Interviewer: The target is a DUF309 domain-containing protein from Sneathiella, with this sequence: MTLLVKEAPYSAADILPQGPMHRRVGDRDCIHAETKRTIELFMGRDDRVSLKSLEKVSLGCVFFEAGYYWEAHEVWEGVWLECLPNSAEKFFLQAMIQLTNAKLKKDLGRFDAAVRLGKLSRALLEQAFSGKVESIYQIRLADITPFFEGFKSNNDI

The starting minibinder is: MTEEELKKEAEKMAEEFSEEYKEMGGKATVESLKMDFWFYYDLEDVPGIKNEEDFRKLLSLAAEELIEIAKKEAEQQ

Modelled complex:
Amino acid sequence: MTLLVKEAPYSAADILPQGPMHRRVGDRDCIHAETKRTIELFMGRDDRVSLKSLEKVSLGCVFFEAGYYWEAHEVWEGVWLECLPNSAEKFFLQAMIQLTNAKLKKDLGRFDAAVRLGKLSRALLEQAFSGKVESIYQIRLADITPFFEGFKSNNDI
Amino acid sequence: MTEEELKKEAEKMAEEFSEEYKEMGGKATVESLKMDFWFYYDLEDVPGIKNEEDFRKLLSLAAEELIEIAKKEAEQQ
Repeated sequence: MTLLVKEAPYSAADILPQGPMHRRVGDRDCIHAETKRTIELFMGRDDRVSLKSLEKVSLGCVFFEAGYYWEAHEVWEGVWLECLPNSAEKFFLQAMIQLTNAKLKKDLGRFDAAVRLGKLSRALLEQAFSGKVESIYQIRLADITPFFEGFKSNNDI
Repeated sequence: MTEEELKKEAEKMAEEFSEEYKEMGGKATVESLKMDFWFYYDLEDVPGIKNEEDFRKLLSLAAEELIEIAKKEAEQQ
């Protein structure tokens, strides 16, 4: 199950650090040195690479599916800042950023915070898709829904 | 919380975060700081905050205050 757009000009191997995953939260200095350079290159701080918004969103998806939630947050925030106010894209990216925050809180054992952020993320995602769009950045609501399974409390529906 | 209590807590939060912000080397907008604060702060850790709406207001005010602190420091260099 992958959120990567099929025609991205890079692969997961081009993006992700080689070797075993360190801790996803709190291991920022080791992982972030490599991923920081990758983000700087692909997010337009180097004129040698120029990605479209769709390709930048997909970069965040590569990090997200691999558990690099801080990196996904940074990438998606960069795109989010350029979105038109009140657009479906802005609500969608805000939802995805808050999902990364929820995942990070869960990894830290902050479960009440994770549940609240998961609910915020879900509400924003539903707002993004409220105009009956089939997809945003080629991602359907159904493609994201499974990532919320870890944030329900025993009493949540 | 009252607006005054929120503002006082926001100033405290901005001051506490100002060294972390400088170490991150960040340029930031109010909107980007608000998004980051959701990671660094939890509702449960702020005394007197009882709901997410007050927490959101607190984070917004803290982001505004932090930008002002950073602006003043840039002017002194």

Designer: Every structure and binding outcome here comes from computation, not from experiment.

Interviewer: What does E44Y do in the binder's loop?

Designer: It is predicted to bind worse than the starting design, which stays the parent. Neither the glutamate nor the tyrosine version has a reliable placement on the target, so contacts cannot explain why.

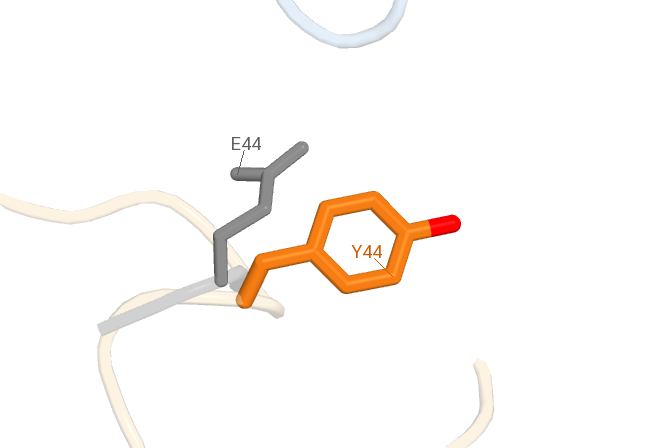
E44Y, with the old binder laid onto the new pose, shows the old side chain in gray and the new in orange, with no target residue (blue in close-ups) near enough to draw. Here and below, any dashes link polar atoms that lie close in one sampled model; the text follows the consensus of the predictions, so the two can differ.

Interviewer: And D42L, in the same loop?

Designer: That edit is predicted to destabilize the complex and is dropped. It trades a negative charge for a hydrophobic side chain, but both poses are too uncertain to interpret.

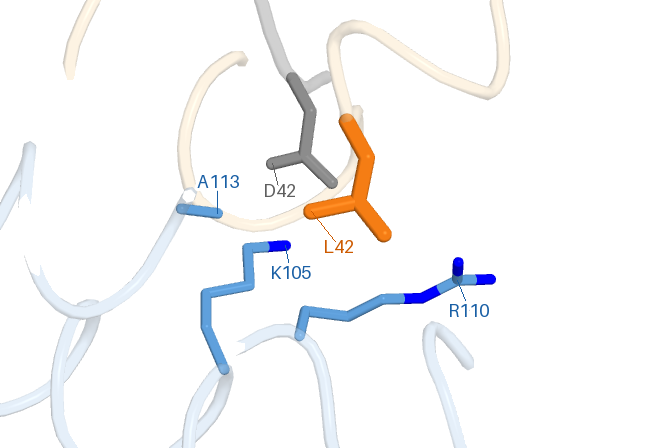
D42L is shown with target Lys105, Arg110 and Ala113.

Interviewer: What about F17Y/D42A?

Designer: This mutant is predicted to bind better and becomes the parent. It now has a credible pose, although Tyr17 in the binder's first helix makes no consistent contact and Ala42 only grazes target Ala113. Neither edit can take the credit alone.

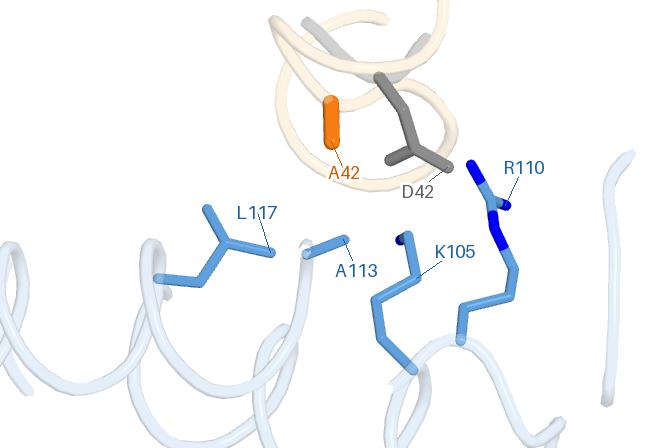
D42A is shown with target Lys105, Arg110, Ala113 and Leu117.

Interviewer: How does W38R, in the second helix, fare?

Designer: It is predicted to stabilize the complex greatly, and is carried forward. The tryptophan lies against target Gln98 and Leu120, with a backbone hydrogen bond to Asn101. The arginine instead rests on target Leu117, with a backbone hydrogen bond to Lys105.

Its neighbors shift too. Binder Ser32 meets target Glu77, Met35 gains a backbone hydrogen bond with target Asn101, and Tyr40 switches from packing against target Trp70 to hydrogen bonding with it. Binder Phe39 leaves target His73 and Thr100. Removing the rigid indole may let the whole helix settle differently.

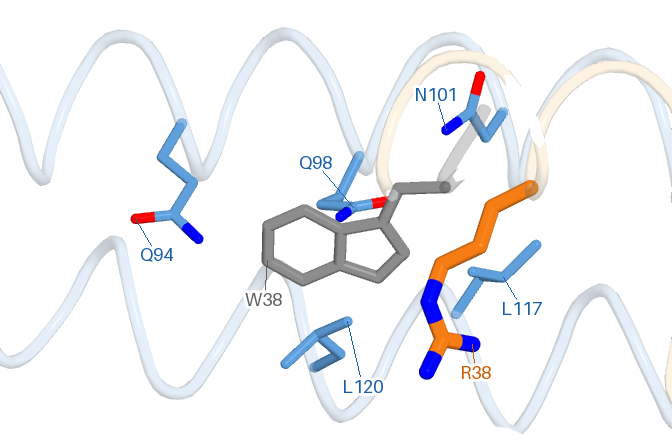
W38R is shown with target Gln98, Asn101, Leu117 and Leu120.

Interviewer: What happens with L43I, just past that helix?

Designer: The mutant is predicted to bind far worse, so leucine stays. Leu43 packs against target Arg116, whereas isoleucine hardly reaches it, and binder Glu52 loses its salt bridge to the same arginine. Branching closer to the backbone may spoil a fit that supports both contacts.

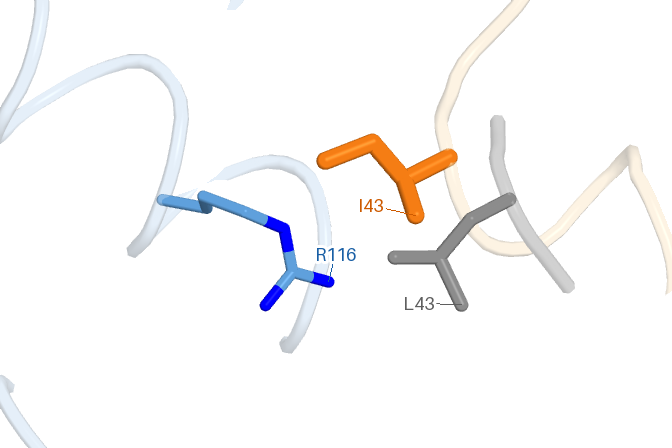
L43I is shown with target Arg116.

Interviewer: And M35Q/A42W?

Designer: Together they are predicted to destabilize the complex severely, and neither is kept. In the parent, Met35 nestles against target Trp80, Gln94 and Ile97, while Ala42 brushes target Lys105, Arg110 and Ala113. The mutant has no dependable pose. A polar amide on a largely hydrophobic patch could be responsible, as could a bulky ring in the loop.

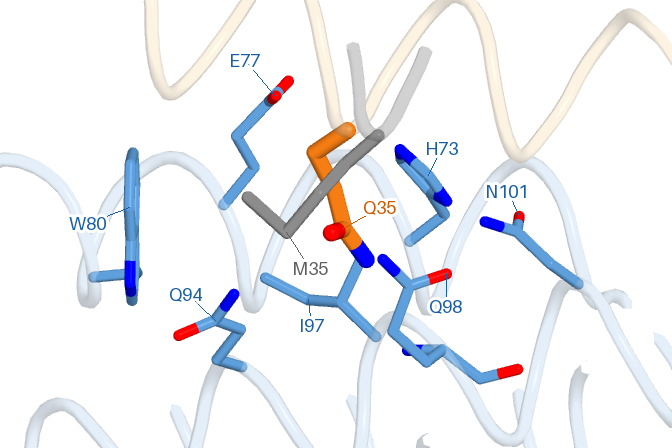
M35Q, laid onto the parent's pose, is shown with target Trp80, Gln94, Ile97 and Asn101.

Interviewer: What does E20Q/M24I do in the first helix?

Designer: Predicted binding is about the same, so the parent stands. Glu20 skims target Arg28 and Trp70, and glutamine packs more fully against Arg28 without evident benefit. Neither side chain at binder position 24 holds a steady contact in this comparison.

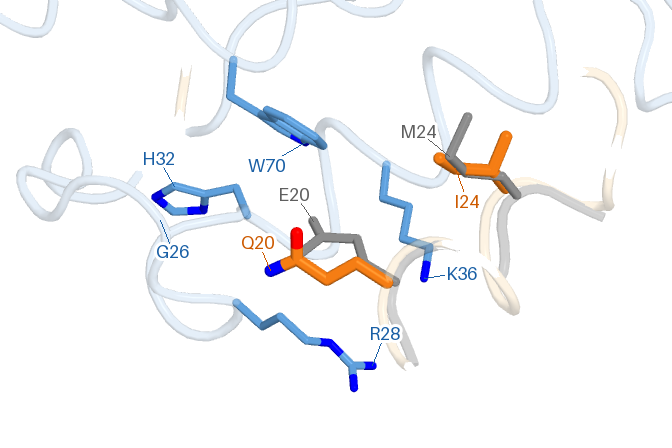
E20Q/M24I is shown with target Gly26, Arg28, His32, Lys36 and Trp70.

Interviewer: What about D36H, in the second helix?

Designer: It is predicted to bind much worse and is discarded. Asp36 hydrogen bonds to target His73, despite lying near the negative target residues Glu74 and Glu77. Histidine removes that like-charge pairing and both packs against and hydrogen bonds to Glu77. However, the His73 bond disappears, as does the salt bridge from binder Glu52 to target Arg116. Those losses may outweigh the relief from repulsion.

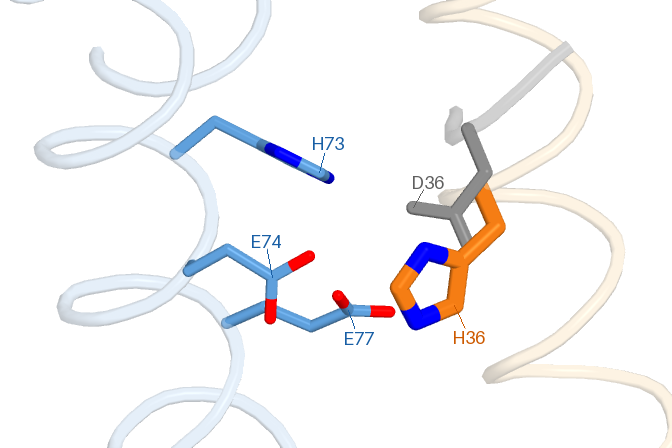
D36H is shown with target His73, Glu74 and Glu77.

Interviewer: And A42D, which restores the starting residue?

Designer: The complex's predicted stability is essentially unchanged, and alanine stays. Where alanine makes only glancing contact, aspartate packs against target Lys105 and Ala113 and forms salt bridges with Lys105 and Arg110. The cost of stripping water from those charges may cancel their attraction.

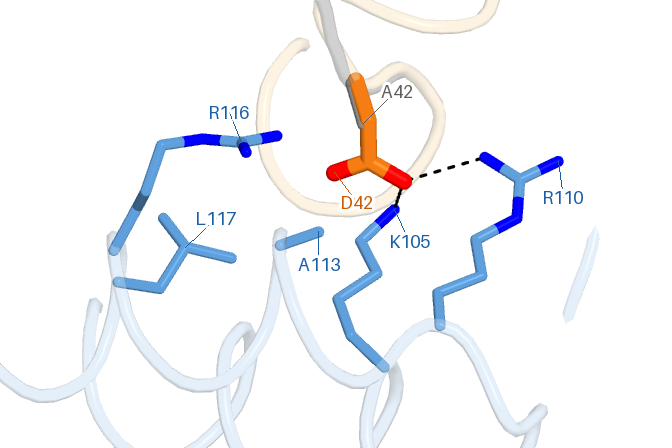
A42D is shown with target Lys105, Arg110 and Ala113.

Interviewer: How does M35F fare?

Designer: It is predicted to bind about as well as the parent, which keeps methionine. Phenylalanine preserves the packing against target Trp80, Gln94 and Ile97 and the backbone hydrogen bond with Asn101. It also reaches target Gln98, while binder Phe39 picks up target His73. This patch seems to accept either hydrophobic shape.

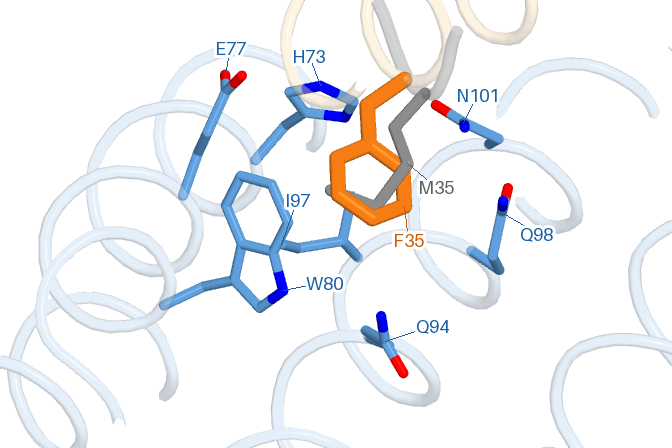
M35F is shown with target Trp80, Gln94, Ile97, Gln98 and Asn101.

Interviewer: What does A28G do, in the loop before the second helix?

Designer: This edit is predicted to stabilize the complex, giving a new parent. Neither alanine nor glycine has a lasting target contact, but binder Tyr40 gains packing against target Arg23. Glycine's backbone freedom might help the helices sit more favorably, an indirect effect that the contacts cannot establish.

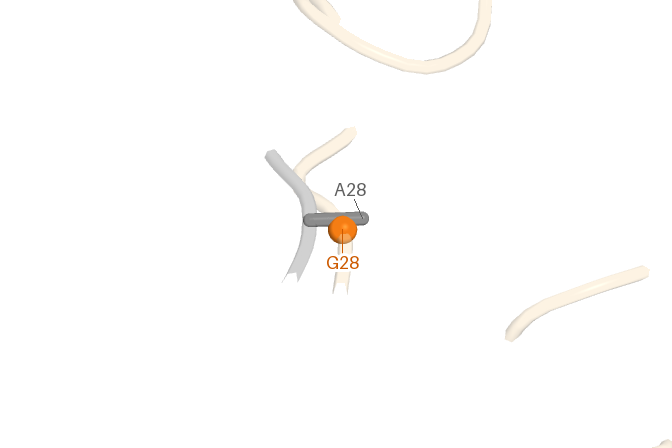
A28G is shown with no target residue close enough to draw.

Interviewer: And R38F?

Designer: That mutant is predicted to bind worse, so arginine remains. Phenylalanine keeps the contact with target Leu117 and the backbone hydrogen bond with Lys105, to which binder Tyr41 adds another. But binder Met24 loses the packing it has in this parent against target Trp70, and Tyr40 leaves target Arg23. Since tryptophan also does worse than arginine, an aromatic ring here may disturb how the binder sits.

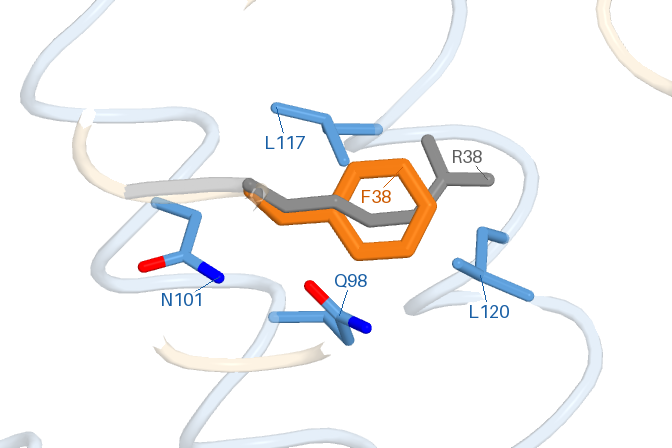
R38F is shown with target Gln98, Asn101, Leu117 and Leu120.

Interviewer: What about S32F, early in the second helix?

Designer: It is predicted to destabilize the complex sharply and is not kept. Serine fits against target Glu77 and Trp80, and phenylalanine extends to Leu81 as well. Binder Glu20 gains a salt bridge with target Arg28, and Phe39 meets target His73. Yet binder Tyr17, Glu20 and Met24 lose their respective contacts with target Val25, His22 and Trp70. The extra bulk may lever the first helix out of place.

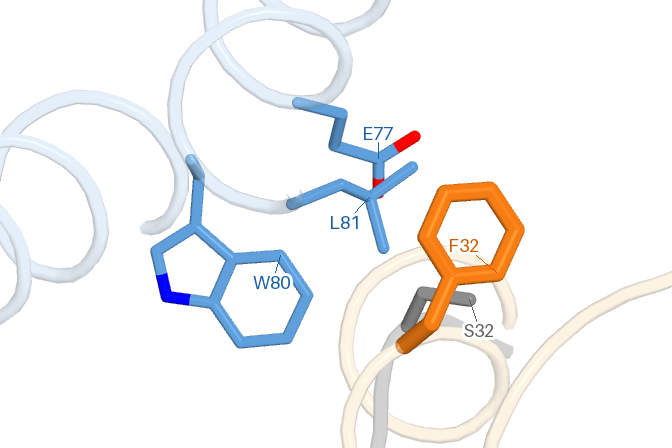
S32F is shown with target Glu77, Trp80 and Leu81.

Interviewer: What happens with Y40E, toward that helix's other end?

Designer: The mutant is predicted to bind far worse, so tyrosine stays. Tyr40 lies along the target loop of His22, Arg23, Arg24 and Val25, and hydrogen bonds to target His22 and Trp70. With glutamate, no trustworthy pose emerges. A carboxylate probably cannot replace the ring's broad surface, even with arginines nearby.

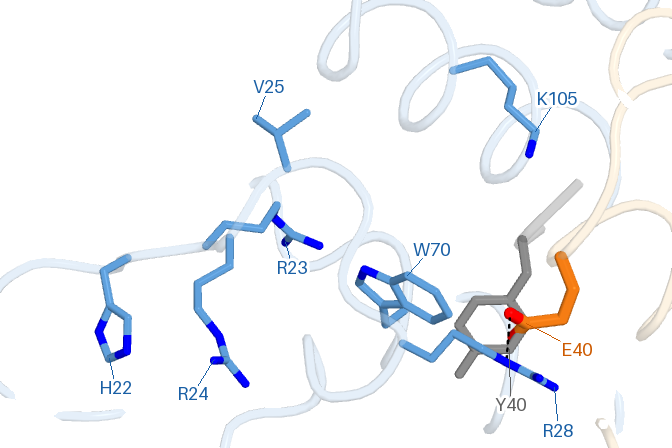
Y40E is shown with target His22, Arg23, Arg24, Val25 and Trp70.

Interviewer: And S32Y?

Designer: It is predicted to destabilize the complex greatly, leaving the parent in place. Tyrosine retains serine's packing partners, adds target Leu81 and hydrogen bonds to target Glu77, while binder Phe39 gains target His73. However, binder Glu20, Met24 and Tyr40 lose target His22, Trp70 and Arg23, respectively. The resemblance to phenylalanine suggests that size is the problem.

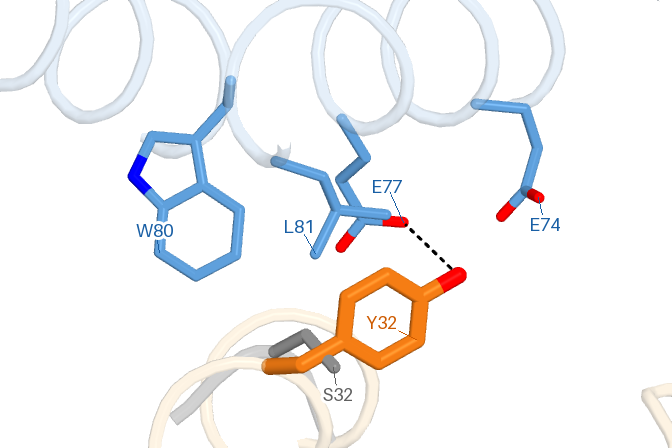
S32Y is shown with target Glu74, Glu77, Trp80 and Leu81.

Interviewer: How does M35H fare?

Designer: This mutant is predicted to bind much worse and is set aside. Methionine's fit against target Trp80, Gln94 and Ile97 gives way to an uncertain pose. Because phenylalanine is tolerated, histidine's polarity is a likelier cause than its ring.

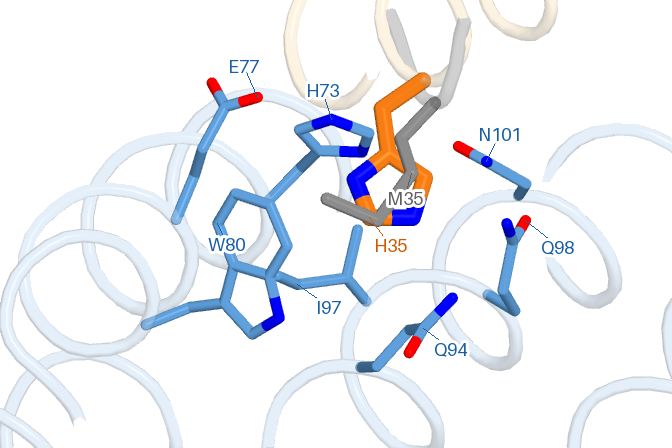
M35H, laid onto the parent's pose, is shown with target Trp80, Gln94, Ile97 and Asn101.

Interviewer: Which design is best overall?

Designer: The one carrying F17Y/A28G/W38R/D42A, which has a confidently modelled interface and is predicted to bind far better than the start: MTEEELKKEAEKMAEEYSEEYKEMGGKGTVESLKMDFRFYYALEDVPGIKNEEDFRKLLSLAAEELIEIAKKEAEQQ

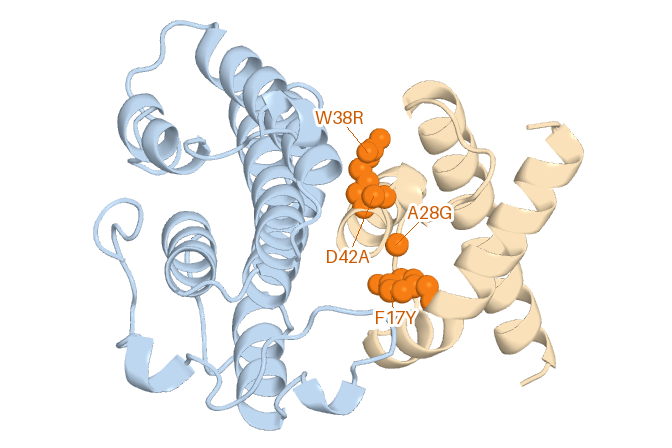
The final complex shows the target in pale blue and the binder in pale orange, with side chains that differ from the start as orange spheres.

Interviewer: What does this target want from a binder?

Designer: The predictions favor an interface built on the binder's second helix. That means a small Ser32 against target Glu77 and Trp80, hydrophobic methionine or phenylalanine at 35, and Asp36 bonded to target His73. They prefer arginine to the aromatics tried at 38, and Tyr40 for the target's His22 to Val25 loop. Binder Phe39, never varied, packs against target Tyr69, Trp70, Asn101 and Leu104.

On one flank, the binder's first helix reaches target His22, Val25, Arg28 and Trp70, perhaps helped by binder Gly28. On the other, binder Leu43, Glu44 and Glu52 engage target Arg116, and binder Asp45 pairs with target Arg110.

The predictions argue against bulky rings at binder position 32, polar side chains at 35, histidine at 36, glutamate at 40 and isoleucine at 43. They also warn against gaining a local contact at the expense of others across the interface.